Client: The target is chlorophyllide reductase from Hyphomicrobiales: MPFFHRKTALAIVGAAATLMQPFAATALPSTAKGQISVGQVMEMIEKADSSPTARQTLVAYVAGVGEAAGVMVDTIGNGGSRIVSCKNAFRLDTGSVRAALKTGAPRQSTWSETPATPLIVADMVKRAGCRIKN

The starting minibinder is: MDAEELMEELEDFLRSSSDDREEALEVVERIFEAALRDPRAFEELARRIEDLRRRLPDLFGDRAYRYFAAALIEVLFIFFDLIERERARR

The predicted pose of the binder on its target:
Amino acid sequence: MPFFHRKTALAIVGAAATLMQPFAATALPSTAKGQISVGQVMEMIEKADSSPTARQTLVAYVAGVGEAAGVMVDTIGNGGSRIVSCKNAFRLDTGSVRAALKTGAPRQSTWSETPATPLIVADMVKRAGCRIKN
Amino acid sequence: MDAEELMEELEDFLRSSSDDREEALEVVERIFEAALRDPRAFEELARRIEDLRRRLPDLFGDRAYRYFAAALIEVLFIFFDLIERERARR
Repeated sequence: MPFFHRKTALAIVGAAATLMQPFAATALPSTAKGQISVGQVMEMIEKADSSPTARQTLVAYVAGVGEAAGVMVDTIGNGGSRIVSCKNAFRLDTGSVRAALKTGAPRQSTWSETPATPLIVADMVKRAGCRIKN
Repeated sequence: MDAEELMEELEDFLRSSSDDREEALEVVERIFEAALRDPRAFEELARRIEDLRRRLPDLFGDRAYRYFAAALIEVLFIFFDLIERERARR
């Protein structure tokens, strides 16, 4: 057999380097549908005392939920349709968030795929004494 | 201001580097008021909000602002669903 053993080892190394692609995930989805998960919120709560980033993120999330819900309930009342009527103002803090998530998602194995915000809003609405008009 | 203009304003604000939460809440309030006034605006806004929610991970680099923006959008969607169910009973 004629020798075909011309060494091209350097070309093989170069080809291997071109197969590495950086992941382009600059922001990871929370659940498969991109919602903030119970796991993410519970992690922020757990780390808030030791991580300024976790604390700042938790404060921003809780403020967003509470302030947006408050604006929308007030707007519904002023818009001529009384779809939702509440006895009390919304109160939202880390303790109420943790309790709502543990009640709505008691099994930690489900947390990565369970949306957090619906559970928090439902609990907040219930505690405020809100009802939906018929 | 119509539903398309309101959604463009929200998306432009969210794409910016701004962290002015009061401005974001004012835009959200105007969106919700438009949805309450007009059922066709409601339908368009609901579709645009759902699309925006799916794209949020790609829009932001700042984790704290991303969570605030996601909270606003998720609460919007929850209340739009509430309104839709109430209007279906009428």

Consultant: All structures and binding outcomes here are computed predictions, not measurements.

Client: Binder Glu74 touches target Gln35 and hydrogen-bonds to Thr117 and the Ile36 backbone; binder Ile78 meets target Thr117, Pro118 and Val121. What do Glu74Lys and Ile78Thr do to affinity?

Consultant: They sharply lower predicted affinity, leaving no reliable pose. Reversing the charge and shrinking a hydrophobic side chain probably cost both hydrogen bonds and packing. The starting design remains the current lead.

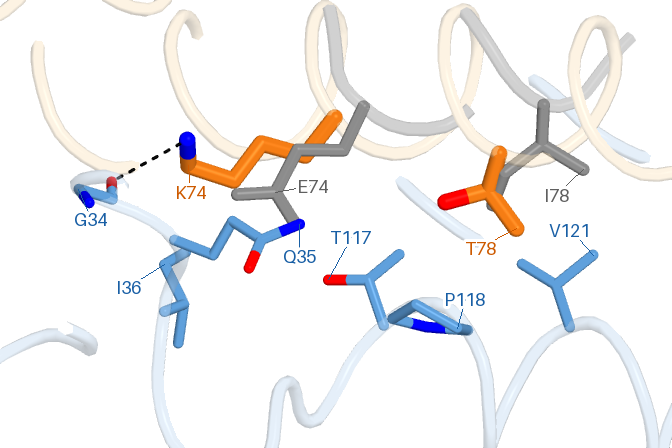
Glu74Lys and Ile78Thr, with old side chains gray, new ones orange, and target residues including Ile36 and Thr117 blue. Dashes in these pictures mark polar contacts in a single prediction; only those that persist from model to model count as bonds in the text.

Client: Binder Val75 rests against target Val65, Ala68, Ala69 and Met72. True or false: Val75Ala, with Glu74Pro at the hydrogen-bonding position, weakens binding.

Consultant: True, predicted binding is far weaker, with no dependable pose. Proline likely disturbs the binder's fourth helix, while alanine underfills a hydrophobic patch.

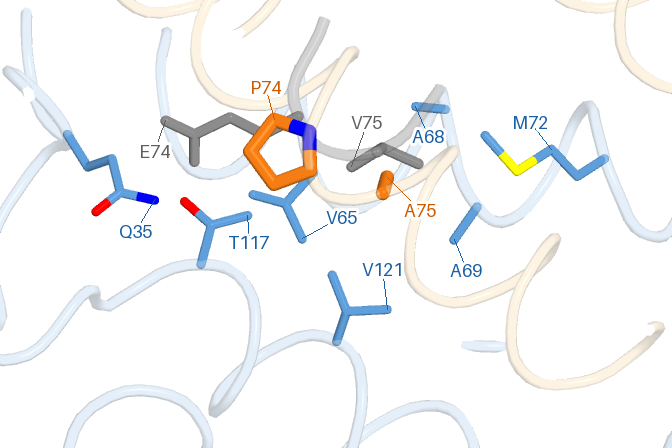
Val75Ala and Glu74Pro near target Val65, Ala68 and Thr117.

Client: Binder Glu33 touches target Thr75, and binder Phe79 lies against target Ala69, Met72, Val73 and Ile76. Do Glu33Gly and Phe79Asn weaken binding?

Consultant: Yes, greatly, in the prediction, and placement becomes uncertain. Asparagine seems too small and polar for that patch, and glycine may loosen the second helix.

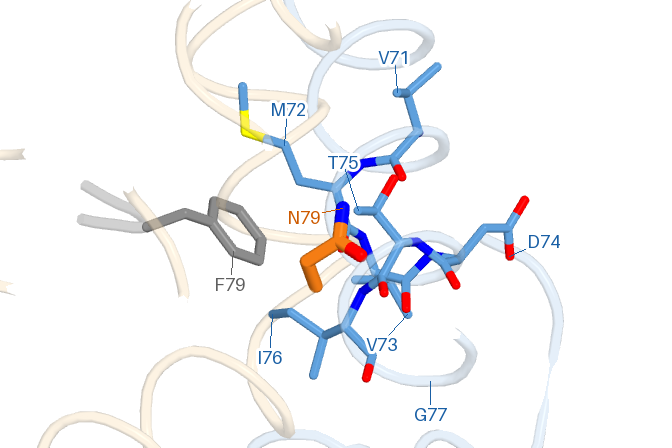
Phe79Asn, overlaid on the earlier pose, near target Met72, Val73 and Ile76.

Client: Binder Phe32 covers target Met72, Thr75 and Ile76; binder Pro57 has no consistent contact. What do Phe32Asp and Pro57Glu do to affinity?

Consultant: They lower it, by prediction. No trustworthy pose emerges, but burying a charge against that largely nonpolar surface is probably costly.

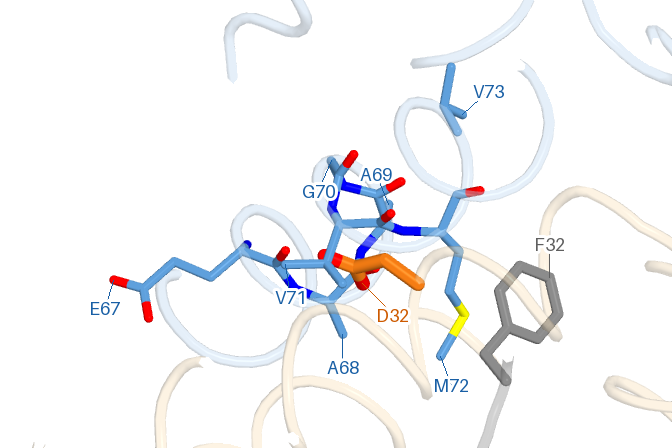
Phe32Asp, overlaid on the earlier pose, near target Val71 and Met72.

Client: Binder Ala70 touches target Ile36, and binder Ile83 meets the target's own Ile83. True or false: Ala70Tyr with Ile83Val weakens binding.

Consultant: False, predicted binding strengthens, and this design becomes the current lead. Tyr70 contacts target Pro29 and Ile36 and hydrogen-bonds to the Gly34 backbone, while Val83 only grazes target Ile83. Binder Tyr67 loses its hydrogen bond to target Gln40. The new tyrosine's reach plausibly helps, though neither replacement is tested alone.

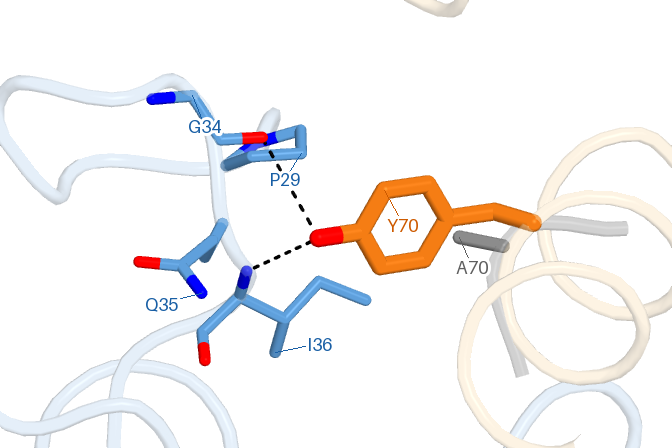
Ala70Tyr beside target Pro29, Gly34 and Ile36.

Client: Binder Glu29 touches target Val71; binder Val75 now sits on target Val65, Ala68 and Ala69. Do Glu29Tyr and Val75Phe weaken binding?

Consultant: Yes, modelled binding falls steeply, without a credible pose. Phenylalanine may be too bulky so close to the target helix, although Glu29Tyr could contribute.

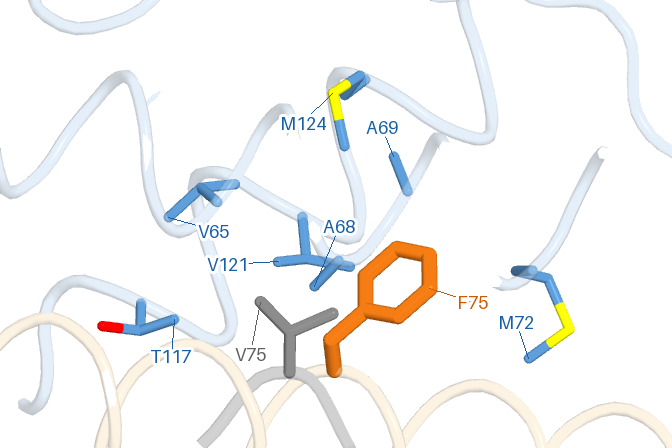
Val75Phe among target Val65, Ala68 and Ala69.

Client: Binder Phe79 now contacts target Ala69, Met72, Val73 and Val121. What does Phe79Tyr do to affinity, paired with Val75Ile at that valine?

Consultant: Computed affinity drops. Ile75 adds target Met72, but Tyr79 keeps only Met72 of its target partners and picks up Ile76. The hydroxyl may fit poorly in a nonpolar site, or the isoleucine may crowd the ring.

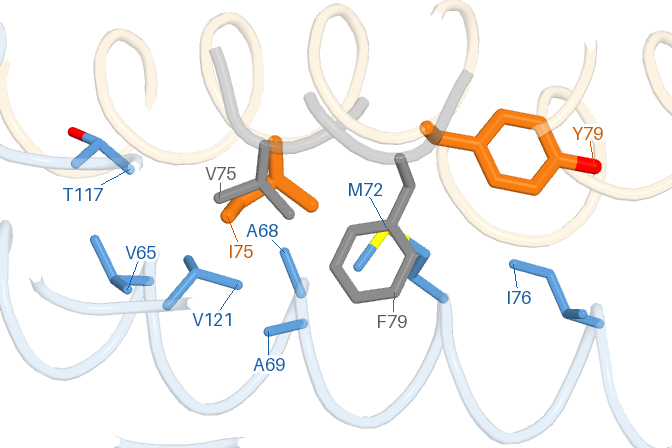
Val75Ile and Phe79Tyr near target Ala69, Met72 and Ile76.

Client: Binder Tyr67 touches target Ile36 and Thr57, binder Tyr70 bonds to target Gly34, and binder Ile78 covers target Thr117, Pro118 and Val121. True or false: Tyr67Leu, Tyr70Glu and Ile78Gln weaken binding.

Consultant: True, the model gives weaker binding in a different pose. Leu67 moves to target Gly64, Val65 and Thr117, Glu70 hydrogen-bonds to target Gln35, and Gln78 meets target Ala122 and Val125. Losing two rings and a hydrophobic side chain probably removes the original anchoring.

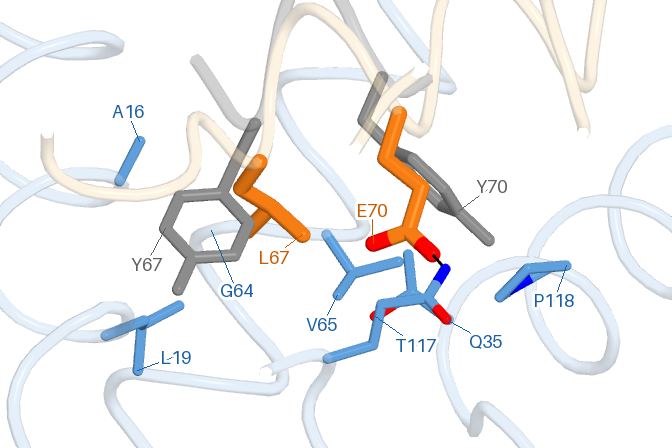
Tyr67Leu and Tyr70Glu near target Gln35, Gly64 and Thr117, with the old binder overlaid on the new pose.

Client: Binder Leu25 contacts target Glu67, Ala68 and Val71; binder Phe68 lies over target Ala63 and Gly64. Do Leu25His and Phe68Gln weaken binding?

Consultant: Yes, a large loss is predicted. His25 keeps only target Val71, and Gln68 touches target Ala60 instead. The small residues along this target helix likely leave a surface better covered by hydrophobic side chains.

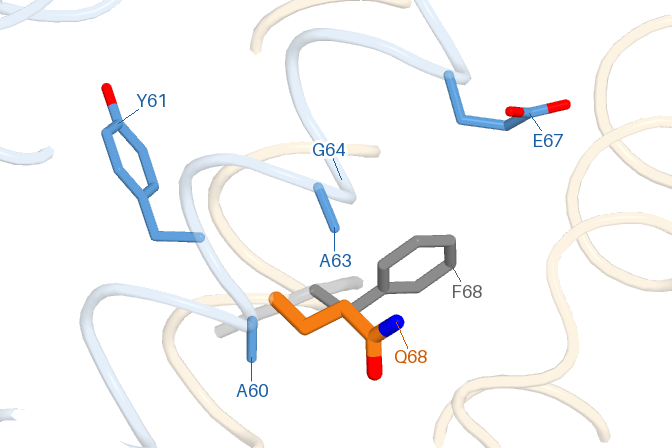
Phe68Gln near target Ala60, Ala63 and Gly64.

Client: Binder Phe32 still covers target Met72, Thr75 and Ile76, and the binder's terminal Arg90 touches target Asn134. What do Phe32His and Arg90Gln do to affinity?

Consultant: They cut expected affinity severely. His32 retains only target Met72, and Gln90 hardly reaches target Asn134. As with aspartate, polarity at binder position 32 is a plausible cause.

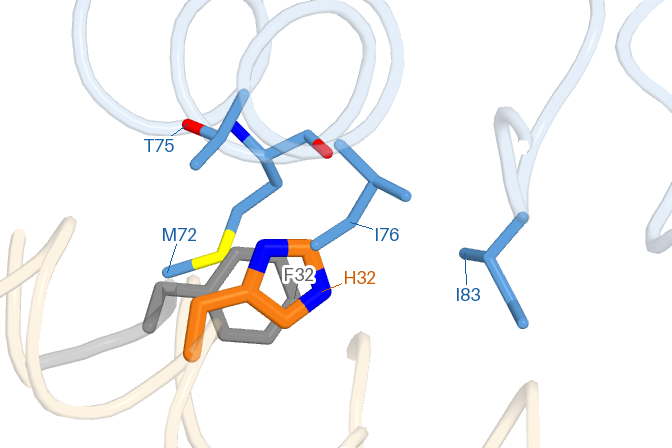
Phe32His beside target Met72, Thr75 and Ile76.

Client: In the current lead, binder Glu74 rests on target Thr117, and binder Arg87 brushes target Ile83. True or false: Glu74Leu with Arg87Tyr weakens binding.

Consultant: True, it is predicted to be much weaker, with no settled pose. Leucine cannot make the side-chain hydrogen bonds glutamate shows in the starting design, but the current lead lacks them too, so that explanation is tentative.

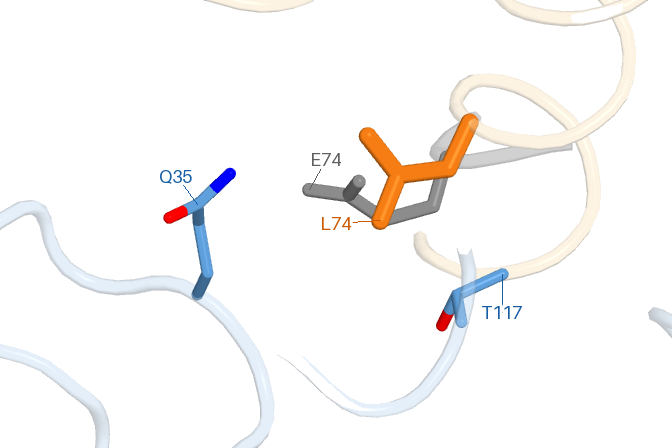
Glu74Leu near target Gln35 and Thr117.

Client: Binder Tyr70 contacts target Pro29, Gly34 and Ile36, while binder Phe79 occupies the patch around target Val73. Do Tyr70Met and Phe79Leu weaken binding?

Consultant: Yes, they do in the model. Met70 keeps only target Ile36, losing the hydrogen bond, and Leu79 touches just target Met72 and Ile76. Hydrophobicity alone apparently cannot replace these rings.

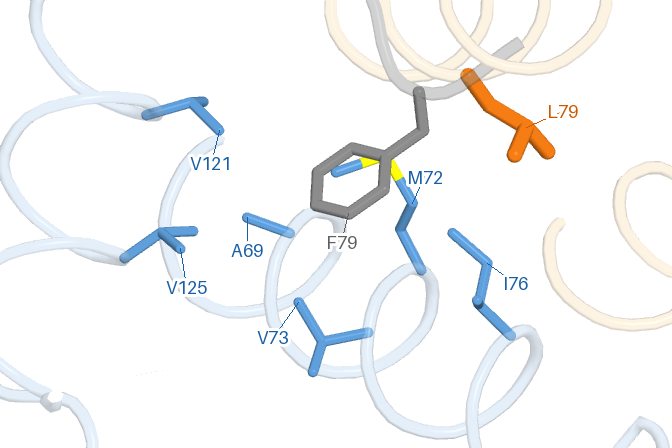
Phe79Leu among target Met72, Val73, Ile76 and Val121.

Client: Binder Arg53 skims target Gln35, and binder Tyr67 touches target Ile36 and Thr57. What do Arg53Gln and Tyr67Trp do to affinity?

Consultant: They raise predicted affinity greatly, and both enter the current lead. Trp67 contacts target Thr26, Ile36, Gln40, Met44, Thr57 and Tyr61, while Gln53 only brushes the target loop from Lys33 to Gln35. Binder Arg54 and Pro57 also gain contact with that loop. The larger indole probably fills its site better, though Arg53Gln may share the credit.

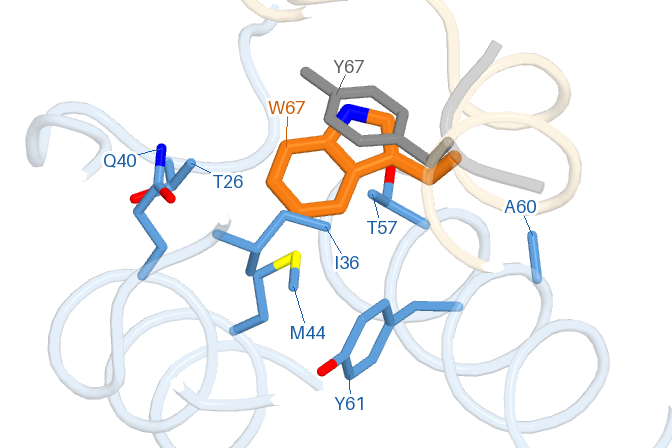
Tyr67Trp among target Thr26, Ile36, Met44 and Tyr61.

Client: Binder Phe32 covers target Met72, Thr75 and Ile76, binder Arg54 touches target Lys33, and binder Leu72 faces target Gly64 and Ala68. True or false: Phe32Met, Arg54Lys and Leu72Val weaken binding.

Consultant: False, computed binding improves, and all three join the current lead. Met32 and Val72 keep the same partners, and Lys54 merely grazes the loop. Binder Leu25 gains target Ala68 and Val71, and binder Phe79 regains target Val121. Flexible methionine and compact valine may let the helices settle together, but their effects are not separated.

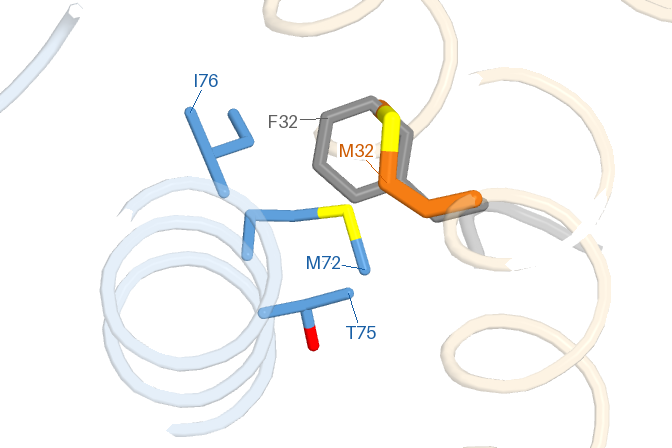
Phe32Met beside target Met72, Thr75 and Ile76.

Client: Binder Leu36 touches target Thr75 and Ile76; binder Tyr70 meets target Ile36 and bonds to the Gly34 backbone. Do Leu36Val and Tyr70Gly weaken binding?

Consultant: Yes, by a wide predicted margin. Val36 scarcely reaches target Ile76 and Ser81, Gly70 makes no lasting contact, and binder Trp67 loses target Tyr61. Both replacements likely leave gaps, and glycine may also destabilize the helix.

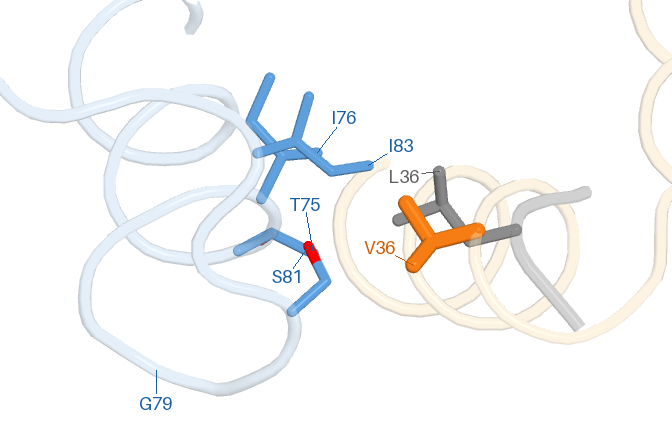
Leu36Val near target Thr75, Ile76 and Ser81.

Client: Binder Val72 faces target Gly64 and Ala68, and binder Leu82 touches target Ile132. What do Val72Phe and Leu82Met do to affinity?

Consultant: They lower modelled affinity drastically. Met82 keeps target Ile132, but Phe72 holds only target Ala68, and binder Leu25, Pro57 and Ala64 each lose a partner. The ring may wedge the helices apart where valine or leucine fits.

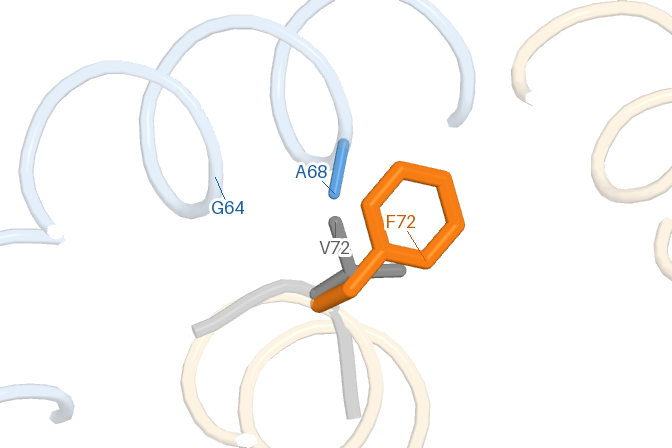
Val72Phe opposite target Gly64 and Ala68.

Client: Binder Glu29 touches target Val71, binder Leu36 meets target Thr75 and Ile76, and binder Ala71 nestles against target Tyr61, Gly64 and Val65. True or false: Glu29Arg, Leu36Asp and Ala71Gly weaken binding.

Consultant: True, far weaker binding is expected. Arg29 keeps target Val71, Asp36 trades its partners for a salt bridge with target Arg82, and Gly71 makes only faint contact. The salt bridge apparently cannot repay the lost hydrophobic packing.

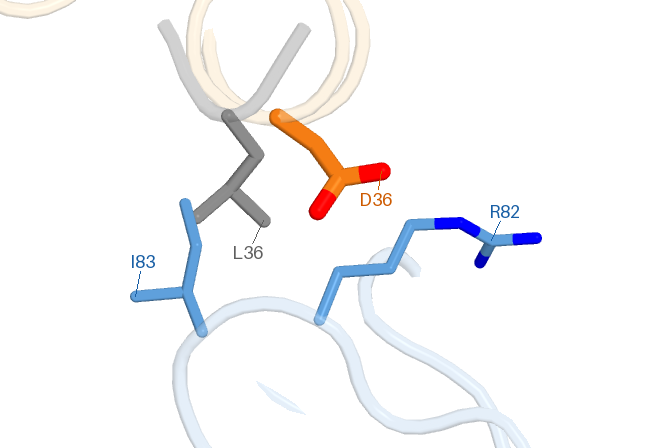
Leu36Asp near target Arg82 and Ile83, with the old binder overlaid on the new pose.

Client: In the current lead, binder Glu74 hydrogen-bonds to target Thr117 and the Ile36 backbone, and binder Leu36 still meets target Thr75 and Ile76. Do Leu36Asp and Glu74Ala weaken binding?

Consultant: Yes, predicted binding falls heavily. The pose shifts, Asp36 lies against target Arg82 and Ile83, and Ala74 touches only target Thr117, without hydrogen bonds. Losing a polar anchor and a hydrophobic contact together is the likely reason.

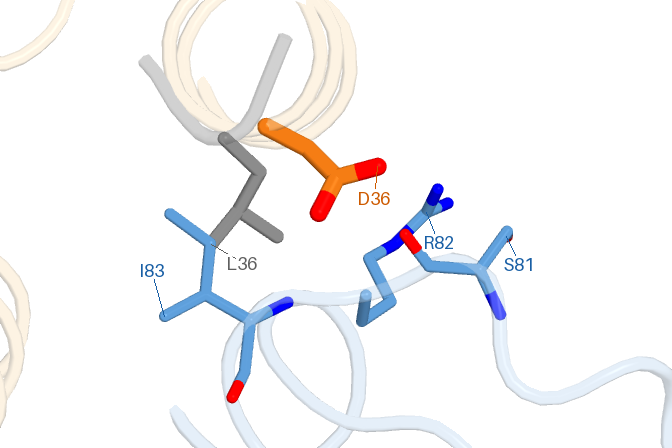
Leu36Asp near target Ser81, Arg82 and Ile83, with the old binder superimposed on the new pose.

Client: Which design is best overall?

Consultant: The one carrying Phe32Met, Arg53Gln, Arg54Lys, Tyr67Trp, Ala70Tyr, Leu72Val and Ile83Val. It is predicted to bind far better than the start, with a confidently modelled interface. Its sequence is: MDAEELMEELEDFLRSSSDDREEALEVVERIMEAALRDPRAFEELARRIEDLQKRLPDLFGDRAYRWFAYAVIEVLFIFFDLVERERARR

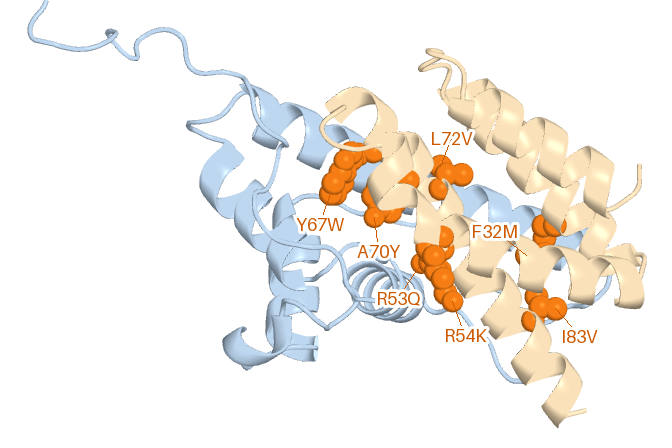
The final complex, with the target pale blue, the binder pale orange and side chains that differ from the start as orange spheres.

Client: What does this target want from a binder?

Consultant: The predictions favor a largely hydrophobic fourth helix with polar anchors, supported by the second helix. Replacements always come in groups here, so each positional preference is an inference.

On the fourth helix, they favor tryptophan at 67 between target Ile36, Met44 and Tyr61, tyrosine at 70 reaching the target's Gly34 backbone, and glutamate at 74 bonding to target Thr117 and the Ile36 backbone. Phenylalanine suits binder positions 68 and 79, and isoleucine suits 78. Where the binder passes close to target Gly64, Val65 and Ala68, its compact Ala71, Val72 and Val75 fare best. On the second helix, Leu25, Met32 and Leu36 provide nonpolar cover along the target helix from Glu67 to Ile76.

The predictions disfavor aromatic bulk at binder positions 72 and 75, polar side chains at 25, 32, 36, 68, 78 and 79, glycine or proline introduced into the contacting helices, and giving up Glu74.